Designing a helical minibinder for a Selenomonas SIS domain protein

How do you hold on to a surface that is partly greasy and partly charged? This site on an SIS domain-containing protein from Selenomonas sp. mixes aliphatic side chains, aromatic rings, carboxylates and exposed backbone. A binder has to cover the hydrophobic parts without stranding polar groups that would otherwise be in water.

Target sequence: MLHASVIDFYAYDQNADIALMAMFNLLQIGRPAILHTAMNSQIAQAQYSDKSHLAIIISRTGENRRLIRTAQILKTRHIPIVLLSVAKDAPLTRYADEFLYIANTIEYLDYGGTVFSVGARYVMDVLFSILLSRDYERIEKNYAEFESYIGRLHENDRRIW

Starting binder, 81 residues: SRRQRLAREAIRYVEEGDREKAQYYNQLAAYEVYKIPDPRARARIIGALALGYAFYVILGDKERGLKFLRRALKLIKEYEQ

Predicted structure:
Amino acid sequence: MLHASVIDFYAYDQNADIALMAMFNLLQIGRPAILHTAMNSQIAQAQYSDKSHLAIIISRTGENRRLIRTAQILKTRHIPIVLLSVAKDAPLTRYADEFLYIANTIEYLDYGGTVFSVGARYVMDVLFSILLSRDYERIEKNYAEFESYIGRLHENDRRIW
Amino acid sequence: SRRQRLAREAIRYVEEGDREKAQYYNQLAAYEVYKIPDPRARARIIGALALGYAFYVILGDKERGLKFLRRALKLIKEYEQ
Repeated sequence: MLHASVIDFYAYDQNADIALMAMFNLLQIGRPAILHTAMNSQIAQAQYSDKSHLAIIISRTGENRRLIRTAQILKTRHIPIVLLSVAKDAPLTRYADEFLYIANTIEYLDYGGTVFSVGARYVMDVLFSILLSRDYERIEKNYAEFESYIGRLHENDRRIW
Repeated sequence: SRRQRLAREAIRYVEEGDREKAQYYNQLAAYEVYKIPDPRARARIIGALALGYAFYVILGDKERGLKFLRRALKLIKEYEQ
């Protein structure tokens, strides 16, 4: 996971918007990412992927048939798959090499996907932190600088730089 | 406060080695922190929570996970003072 050169996002609708914001953050640290929102483009993305890529699939229910088909292609090509979902036992979940559960509780937000969107954005920030972690020693020694940098990225999502 | 309590629960479950509950309470703490209107304070706290999650839940580094979770709790306390 940490050794991937390119991150491929597989997501639709509002989840594609989450991936787009993550792409902008990843670009700022020199990590190329790819997002296509058309089904045929996602199939091609999966078919031409290789082991230098990490696949990140964002699917609230884990039941999207297009994403399941994409995951099947990724598995035949031995591409590592990270899944963000609320569903621990959905059809898509069995394809994940890493499953990142998104907590979805009534207590916090309106329903209909809003809590999922907040949780998925948070977990993307977690994954961003891991990708930055290649410099653990530097990060530990200069935590205030790192924390400020991460803070600026979260404060102004509409700004790229 | 609820933010502080959730962060303390996340810390406790890391100390106990309960990865699933540590993951759960970390996320709940983050959901409450997103309600903070001050964008700079919110981003600093979220960054600390995210690092706490990343080091423990994903990388298995308990010591660094606890370090950042405790920093997140400290930042929450400072904001709420």

Every structure and binding effect here is computed, and none has been measured. Each round makes one substitution in the template, meaning the best design so far.

Round 1. Problem: The binder's Ile46, in helix 3, rests against the target's Tyr122 and His154. A colleague thinks I46L weakens predicted binding. Is that so? Solution: No, predicted binding is comparable, and the template stays. Leucine keeps Tyr122 but loses His154, while a salt bridge appears between binder Glu20 and target Lys88. Either hydrophobic isomer seems to serve here.

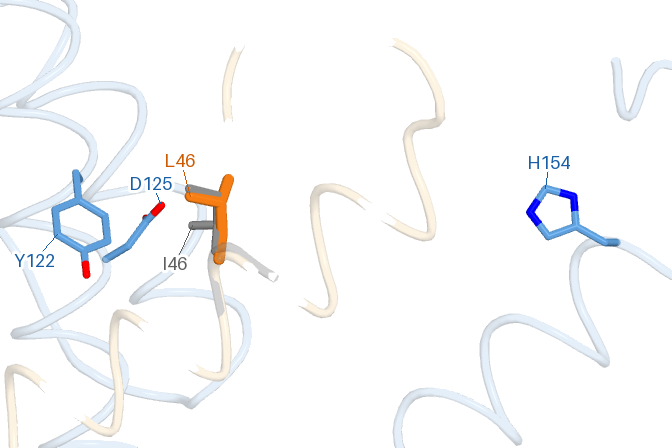
I46L near the target's Tyr122, Asp125 and His154, with the old side chain gray, the new one orange and target residues blue. Each close-up shows one of several predicted models, with close polar atoms joined by dashes; a bond that most other predictions lack is treated as absent in the text.

Round 2. Problem: In helix 2, the binder's Gln27 hydrogen-bonds to the target backbone at Tyr101 and Ala103 and touches Ala103 and Tyr122. Does Q27R favor or disfavor the modelled complex? Solution: It strongly disfavors it. No reliable binding arrangement emerges, so the new contacts are unknown. Glutamine's amide can both donate and accept hydrogen bonds, and the longer, charged arginine, which only donates, probably cannot replace it.

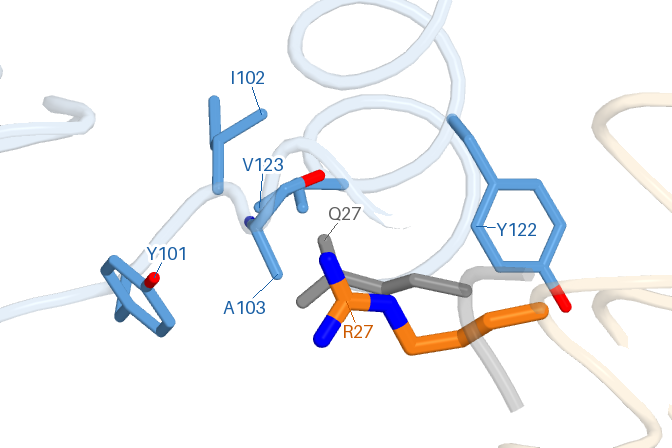
Q27R with the target's Tyr101, Ala103 and Tyr122.

Round 3. Problem: The binder's Tyr24, also in helix 2, lies against target Ala103. Is Y24R predicted to be a better, worse or equivalent binder? Solution: Worse. Arginine hydrogen-bonds to the target's Tyr101 and the backbone of Asn104, but the Ala103 packing goes, and binder Tyr31 parts from target Tyr108. The new bonds apparently do not repay the loss of the ring.

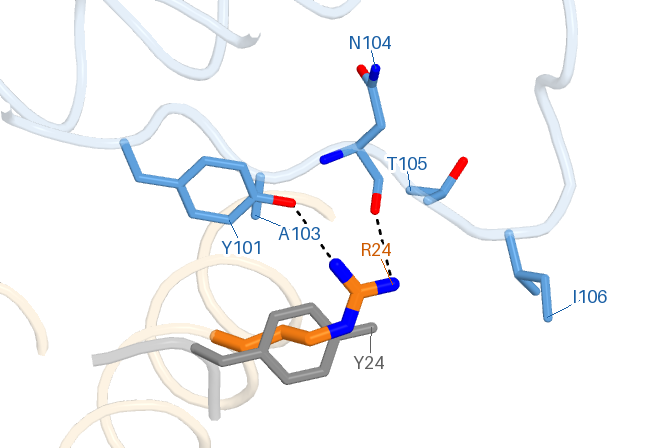
Y24R with the target's Tyr101, Ala103 and Asn104.

Round 4. Problem: The binder's Ala50, in helix 3, touches target Val126, and its backbone hydrogen-bonds to target Tyr122. Which way does A50I push predicted binding? Solution: Upward, and A50I joins the template. Isoleucine keeps the hydrogen bond and nestles among the target's Tyr122, Asp125, Val126, Phe146 and Ile150. It likely fills a mostly hydrophobic hollow that alanine leaves open, though neighboring Ile46 loses touch with Tyr122.

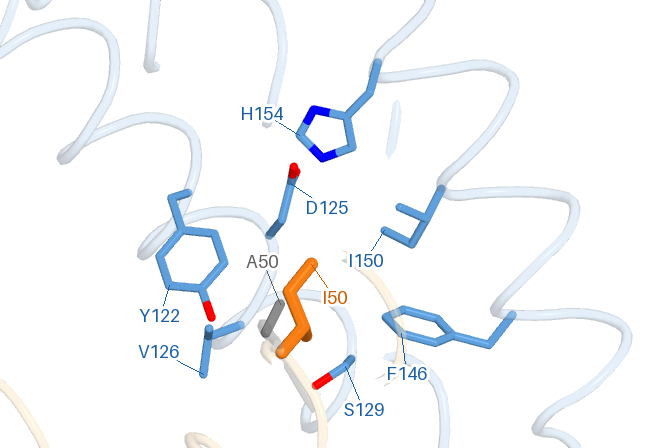
A50I among the target's Tyr122, Asp125, Val126, Phe146 and Ile150.

Round 5. Problem: In helix 1, the binder's Arg2 forms a salt bridge with target Glu107 and a hydrogen bond with target Tyr108. How would predicted binding shift with R2L? Solution: It would likely weaken. Leucine makes no lasting contact, and the binder's Gln27 and Tyr31 lose some packing too. This acidic loop seems to call for a long, positive side chain.

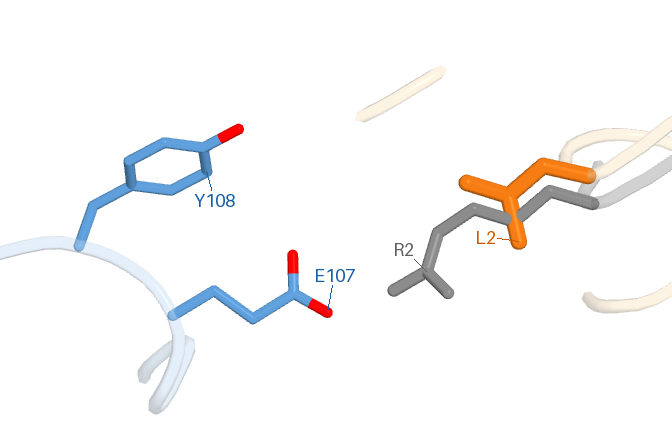
R2L with the target's Glu107 and Tyr108.

Round 6. Problem: The binder's Arg42, in helix 3, only grazes target His154. My colleague expects R42L to bind more poorly than the template. Does the prediction agree? Solution: Yes, predicted binding falls. Leucine finds no stable partner, and the hydrogen bond from binder Arg2 to target Tyr108 disappears. So faint an original contact hardly explains the loss.

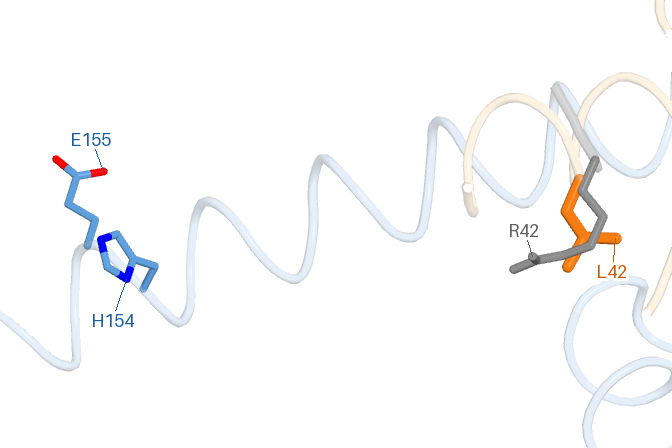
R42L with the target's His154 and Glu155.

Round 7. Problem: R42N puts a short polar side chain in place of that same arginine beside target His154. Is complex formation predicted to be favored or disfavored? Solution: Disfavored. Asparagine also fails to engage the target, and binder Arg19 loses its salt bridge to target Glu98. Since both a greasy and a polar replacement fall short, arginine's reach or charge may be what matters.

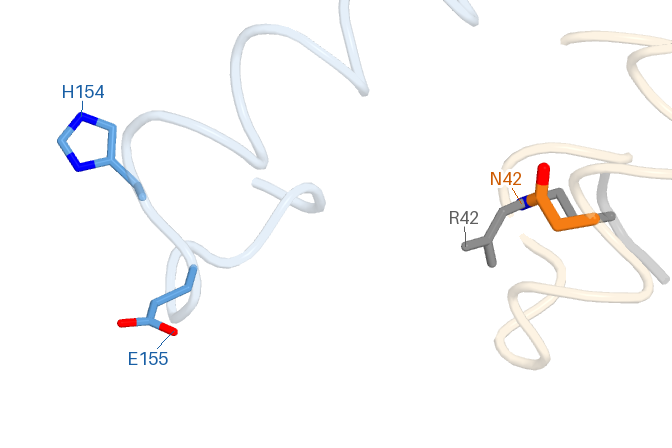
R42N with the target's His154 and Glu155.

Round 8. Problem: Y24N swaps the binder ring that covers target Ala103 for a small amide. Do the models rate it better, worse or equivalent? Solution: Worse. Asparagine only brushes the target's Tyr101 and Ala103. Taken with Y24R, this suggests that tyrosine's broad surface offers something these polar side chains cannot.

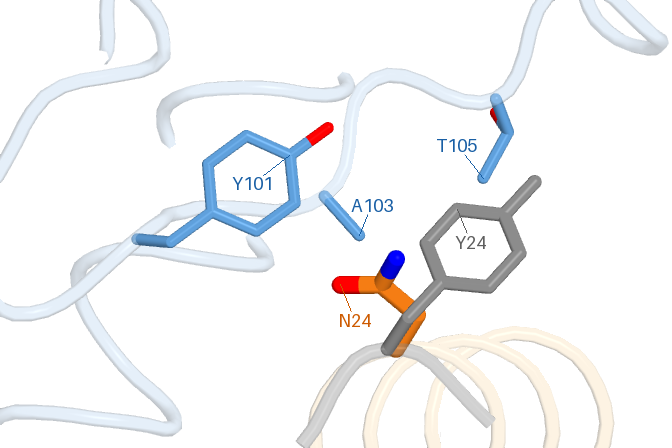
Y24N with the target's Tyr101 and Ala103.

Round 9. Problem: The binder's Lys67, in helix 4, makes a salt bridge with target Glu140. In which direction does K67R move predicted binding? Solution: Upward, so K67R is carried forward with A50I. The salt bridge persists, while binder Ile46 regains target Tyr122, binder Ile58 meets target Met1, and binder Asp61 hydrogen-bonds to target Tyr136. Arginine's flat guanidinium may grip the carboxylate better and help settle the surrounding interface.

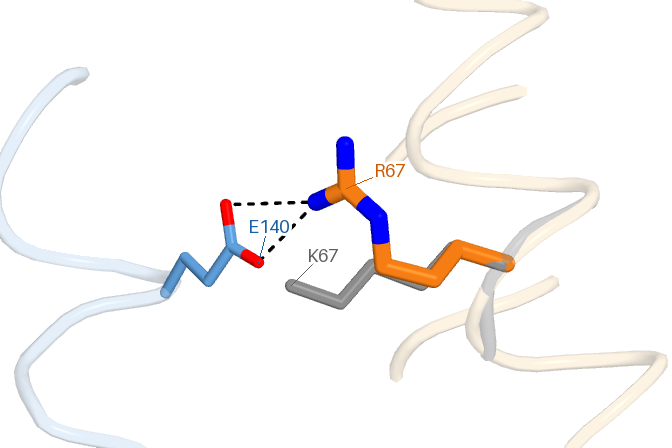
K67R with the target's Glu140.

Round 10. Problem: In the current template, the binder's Ala43 in helix 3 sits against target Ile150. What would A43D do to predicted binding? Solution: It would weaken it sharply. Aspartate holds no contact, and the binder's Glu32, Tyr34 and Ile46 all lose packing. A carboxylate is costly to pull out of water, and a hydrophobic neighbor presumably offers nothing in return.

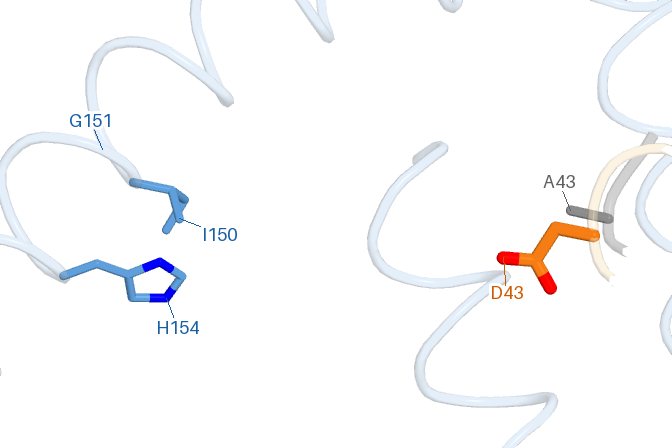
A43D with the target's Ile150, Gly151 and His154.

Round 11. Problem: The binder's Phe55, in helix 3, leans on the target's Ile139 and Glu140. Is my colleague correct that F55Y lowers predicted affinity? Solution: Yes, it is predicted to drop. The binder shifts on the target, the tyrosine keeps no consistent contact, and binder Tyr34 and Ala43 lose packing. There may be no room or partner for the added hydroxyl.

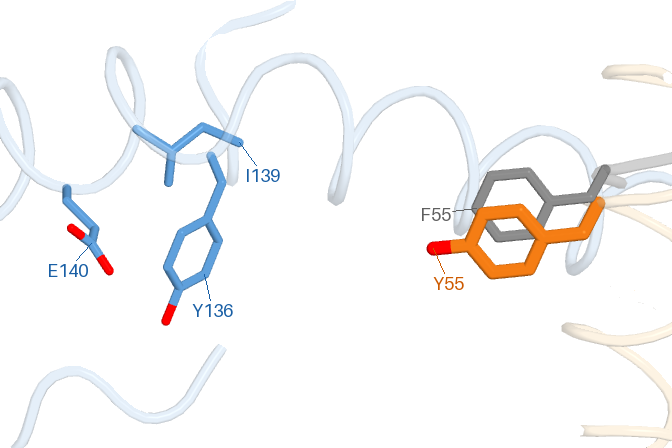
F55Y with the target's Tyr136, Ile139 and Glu140.

Round 12. Problem: The binder's Gly47, in helix 3, scarcely reaches the target's Tyr143 and Phe146. Is the modelled complex favored or disfavored by G47A? Solution: Favored, and G47A enters the template. The new methyl group fits against the target's Tyr143, Phe146 and Glu147, although binder Tyr53 lets go of target Val123. Alanine probably closes a small gap, and it generally stabilizes a helix better than glycine does.

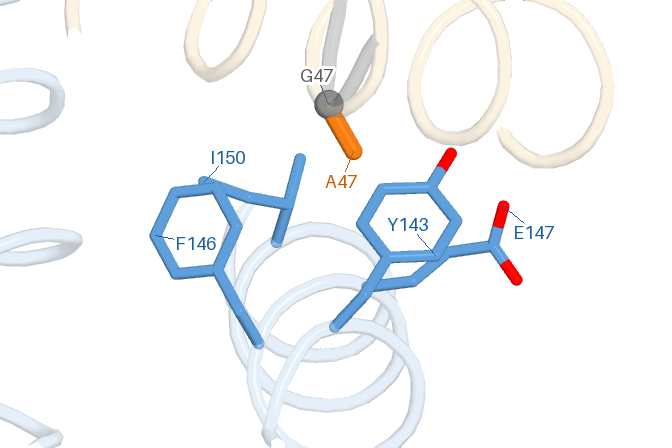
G47A with the target's Tyr143, Phe146 and Glu147.

Round 13. Problem: Next door, the binder's Ala48 makes only glancing contact with target Tyr143. Evaluate A48G: is it a better, worse or equivalent predicted binder? Solution: Worse. The glycine backbone gains a hydrogen bond to Tyr143, but binder Arg42 loses the hydrogen bond and packing it now has with target His154, and binder Ala43 leaves target Ile150. Glycine's flexibility may loosen this stretch of helix 3.

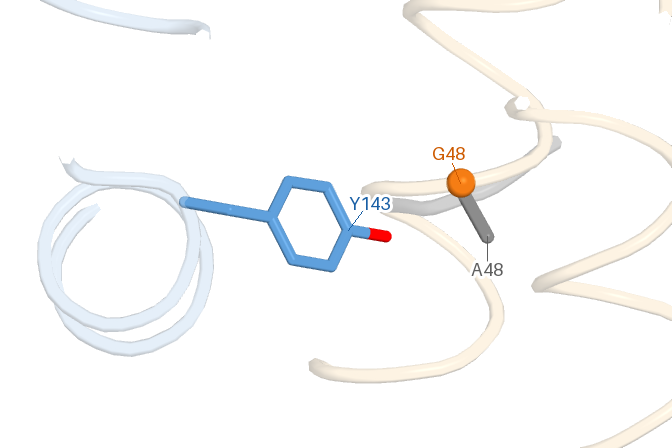
A48G with the target's Tyr143.

Round 14. Problem: The binder's Tyr53, in helix 3, lies on target Val126. Where does Y53L push predicted binding? Solution: Downward. Leucine still touches Val126, and the one evident loss is binder Asp61's packing against target Tyr136. The larger ring may cover the surface better, but the contacts leave the cause unclear.

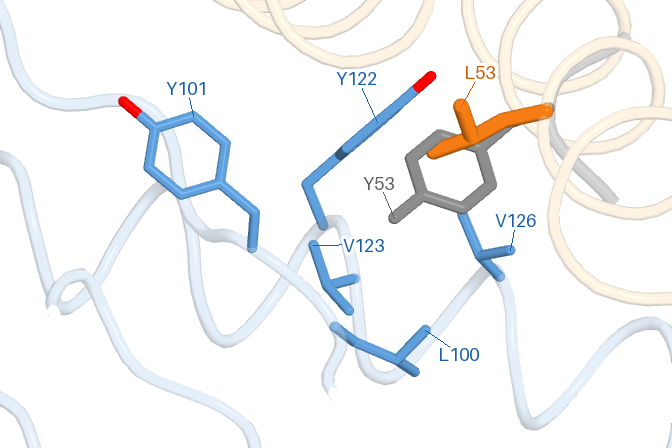
Y53L with the target's Tyr122, Val123 and Val126.

Round 15. Problem: The binder's Ala47 now meets the target's Tyr143, Phe146 and Glu147. How would computed binding respond to A47V? Solution: It would likely weaken. Valine keeps those partners and adds target Ile150, but the binder's Ile46 and Ile50 both lose that residue. New contacts near target His154 and Glu155 do not compensate. Glycine seems too small here, while branched valine appears to crowd its neighbors.

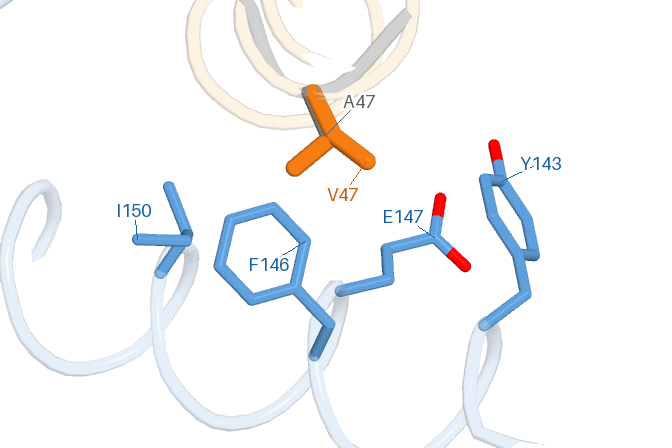
A47V with the target's Tyr143, Phe146, Glu147 and Ile150.

Round 16. Problem: The binder's Gln23, in helix 2, skims the target strand at Phe99, Leu100 and Tyr101. My colleague suspects Q23M makes a poorer binder. Do the models concur? Solution: No, predicted binding is about the same, and the template keeps glutamine. Methionine does settle against Leu100 and Tyr101, but perhaps buries too little surface to matter.

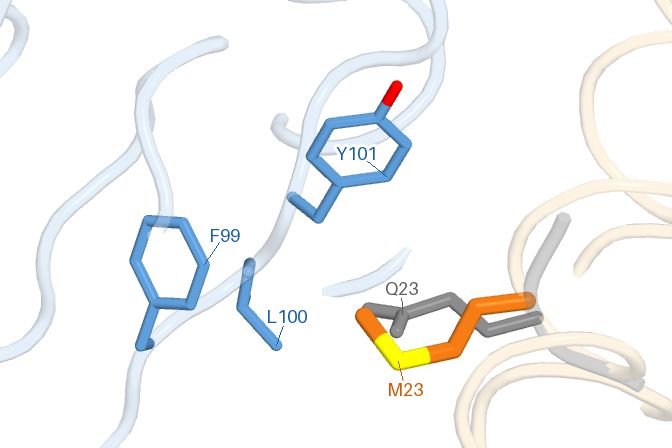
Q23M with the target's Phe99, Leu100 and Tyr101.

Round 17. Problem: The binder's Phe68, in helix 4, presses against the target's Glu140 and Tyr143. Does F68H favor or disfavor the predicted complex? Solution: It disfavors it heavily. Histidine still touches both residues and even hydrogen-bonds to them, yet binder Arg42 loses target His154 and binder Ala43 loses target Ile150. Burying a more polar ring may cost more than its hydrogen bonds return.

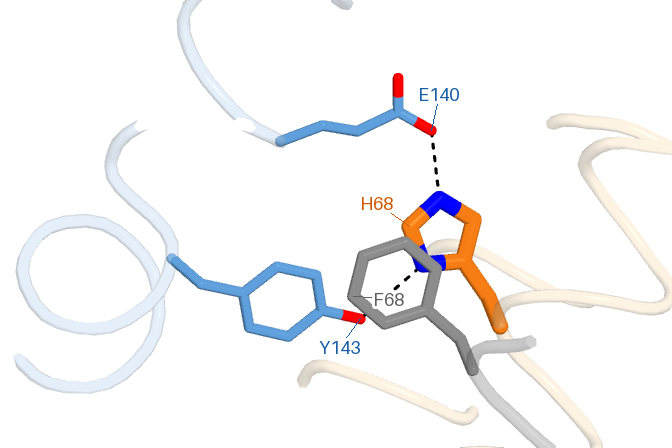
F68H with the target's Glu140 and Tyr143.

The best design overall carries A50I, K67R and G47A. It is predicted to bind far better than the starting design, and its interface is modelled with confidence.

Final sequence: SRRQRLAREAIRYVEEGDREKAQYYNQLAAYEVYKIPDPRARARIIAALILGYAFYVILGDKERGLRFLRRALKLIKEYEQ

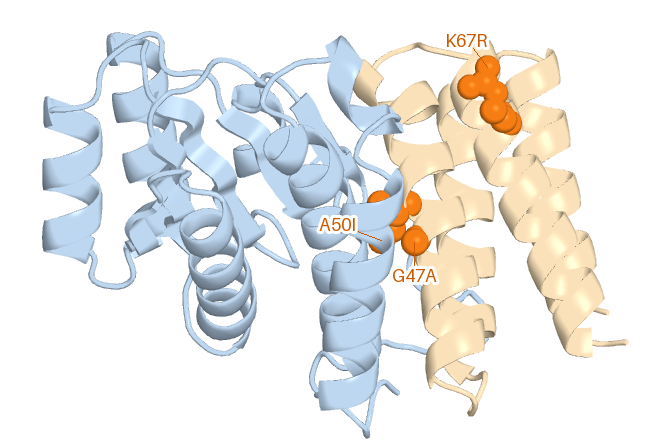
The final complex, with the target pale blue, the binder pale orange and side chains that differ from the start as orange spheres.

So what does this target want? In helix 3 of the binder, the predictions favor nonpolar side chains sized to their spaces. Isoleucine at 50 fills the hollow between the target's Tyr122, Val126 and Phe146, alanine at 47 fits against target Tyr143 and Phe146, and alanine suits 43 and 48. Position 46 accepts isoleucine or leucine. Aromatic rings are preferred where they were tested, with tyrosine at binder positions 24 and 53 and phenylalanine at 55 and 68.

The favored polar contacts are specific. Binder Gln27 pairs with the target backbone, Arg2 with target Glu107, and Arg67 with target Glu140, while binder Arg42 is best kept beside target His154. The binder's Tyr31 and Tyr34 also line the modelled interface, though neither was varied.

The predictions argue most strongly against arginine at binder position 27, aspartate at 43 and histidine at 68. They also discourage valine at 47, glycine at 47 or 48, and a hydroxyl on the ring at 55. At positions 24, 48 and 68, gaining hydrogen bonds while losing packing lowers predicted binding, so the models favor preserving a close nonpolar fit.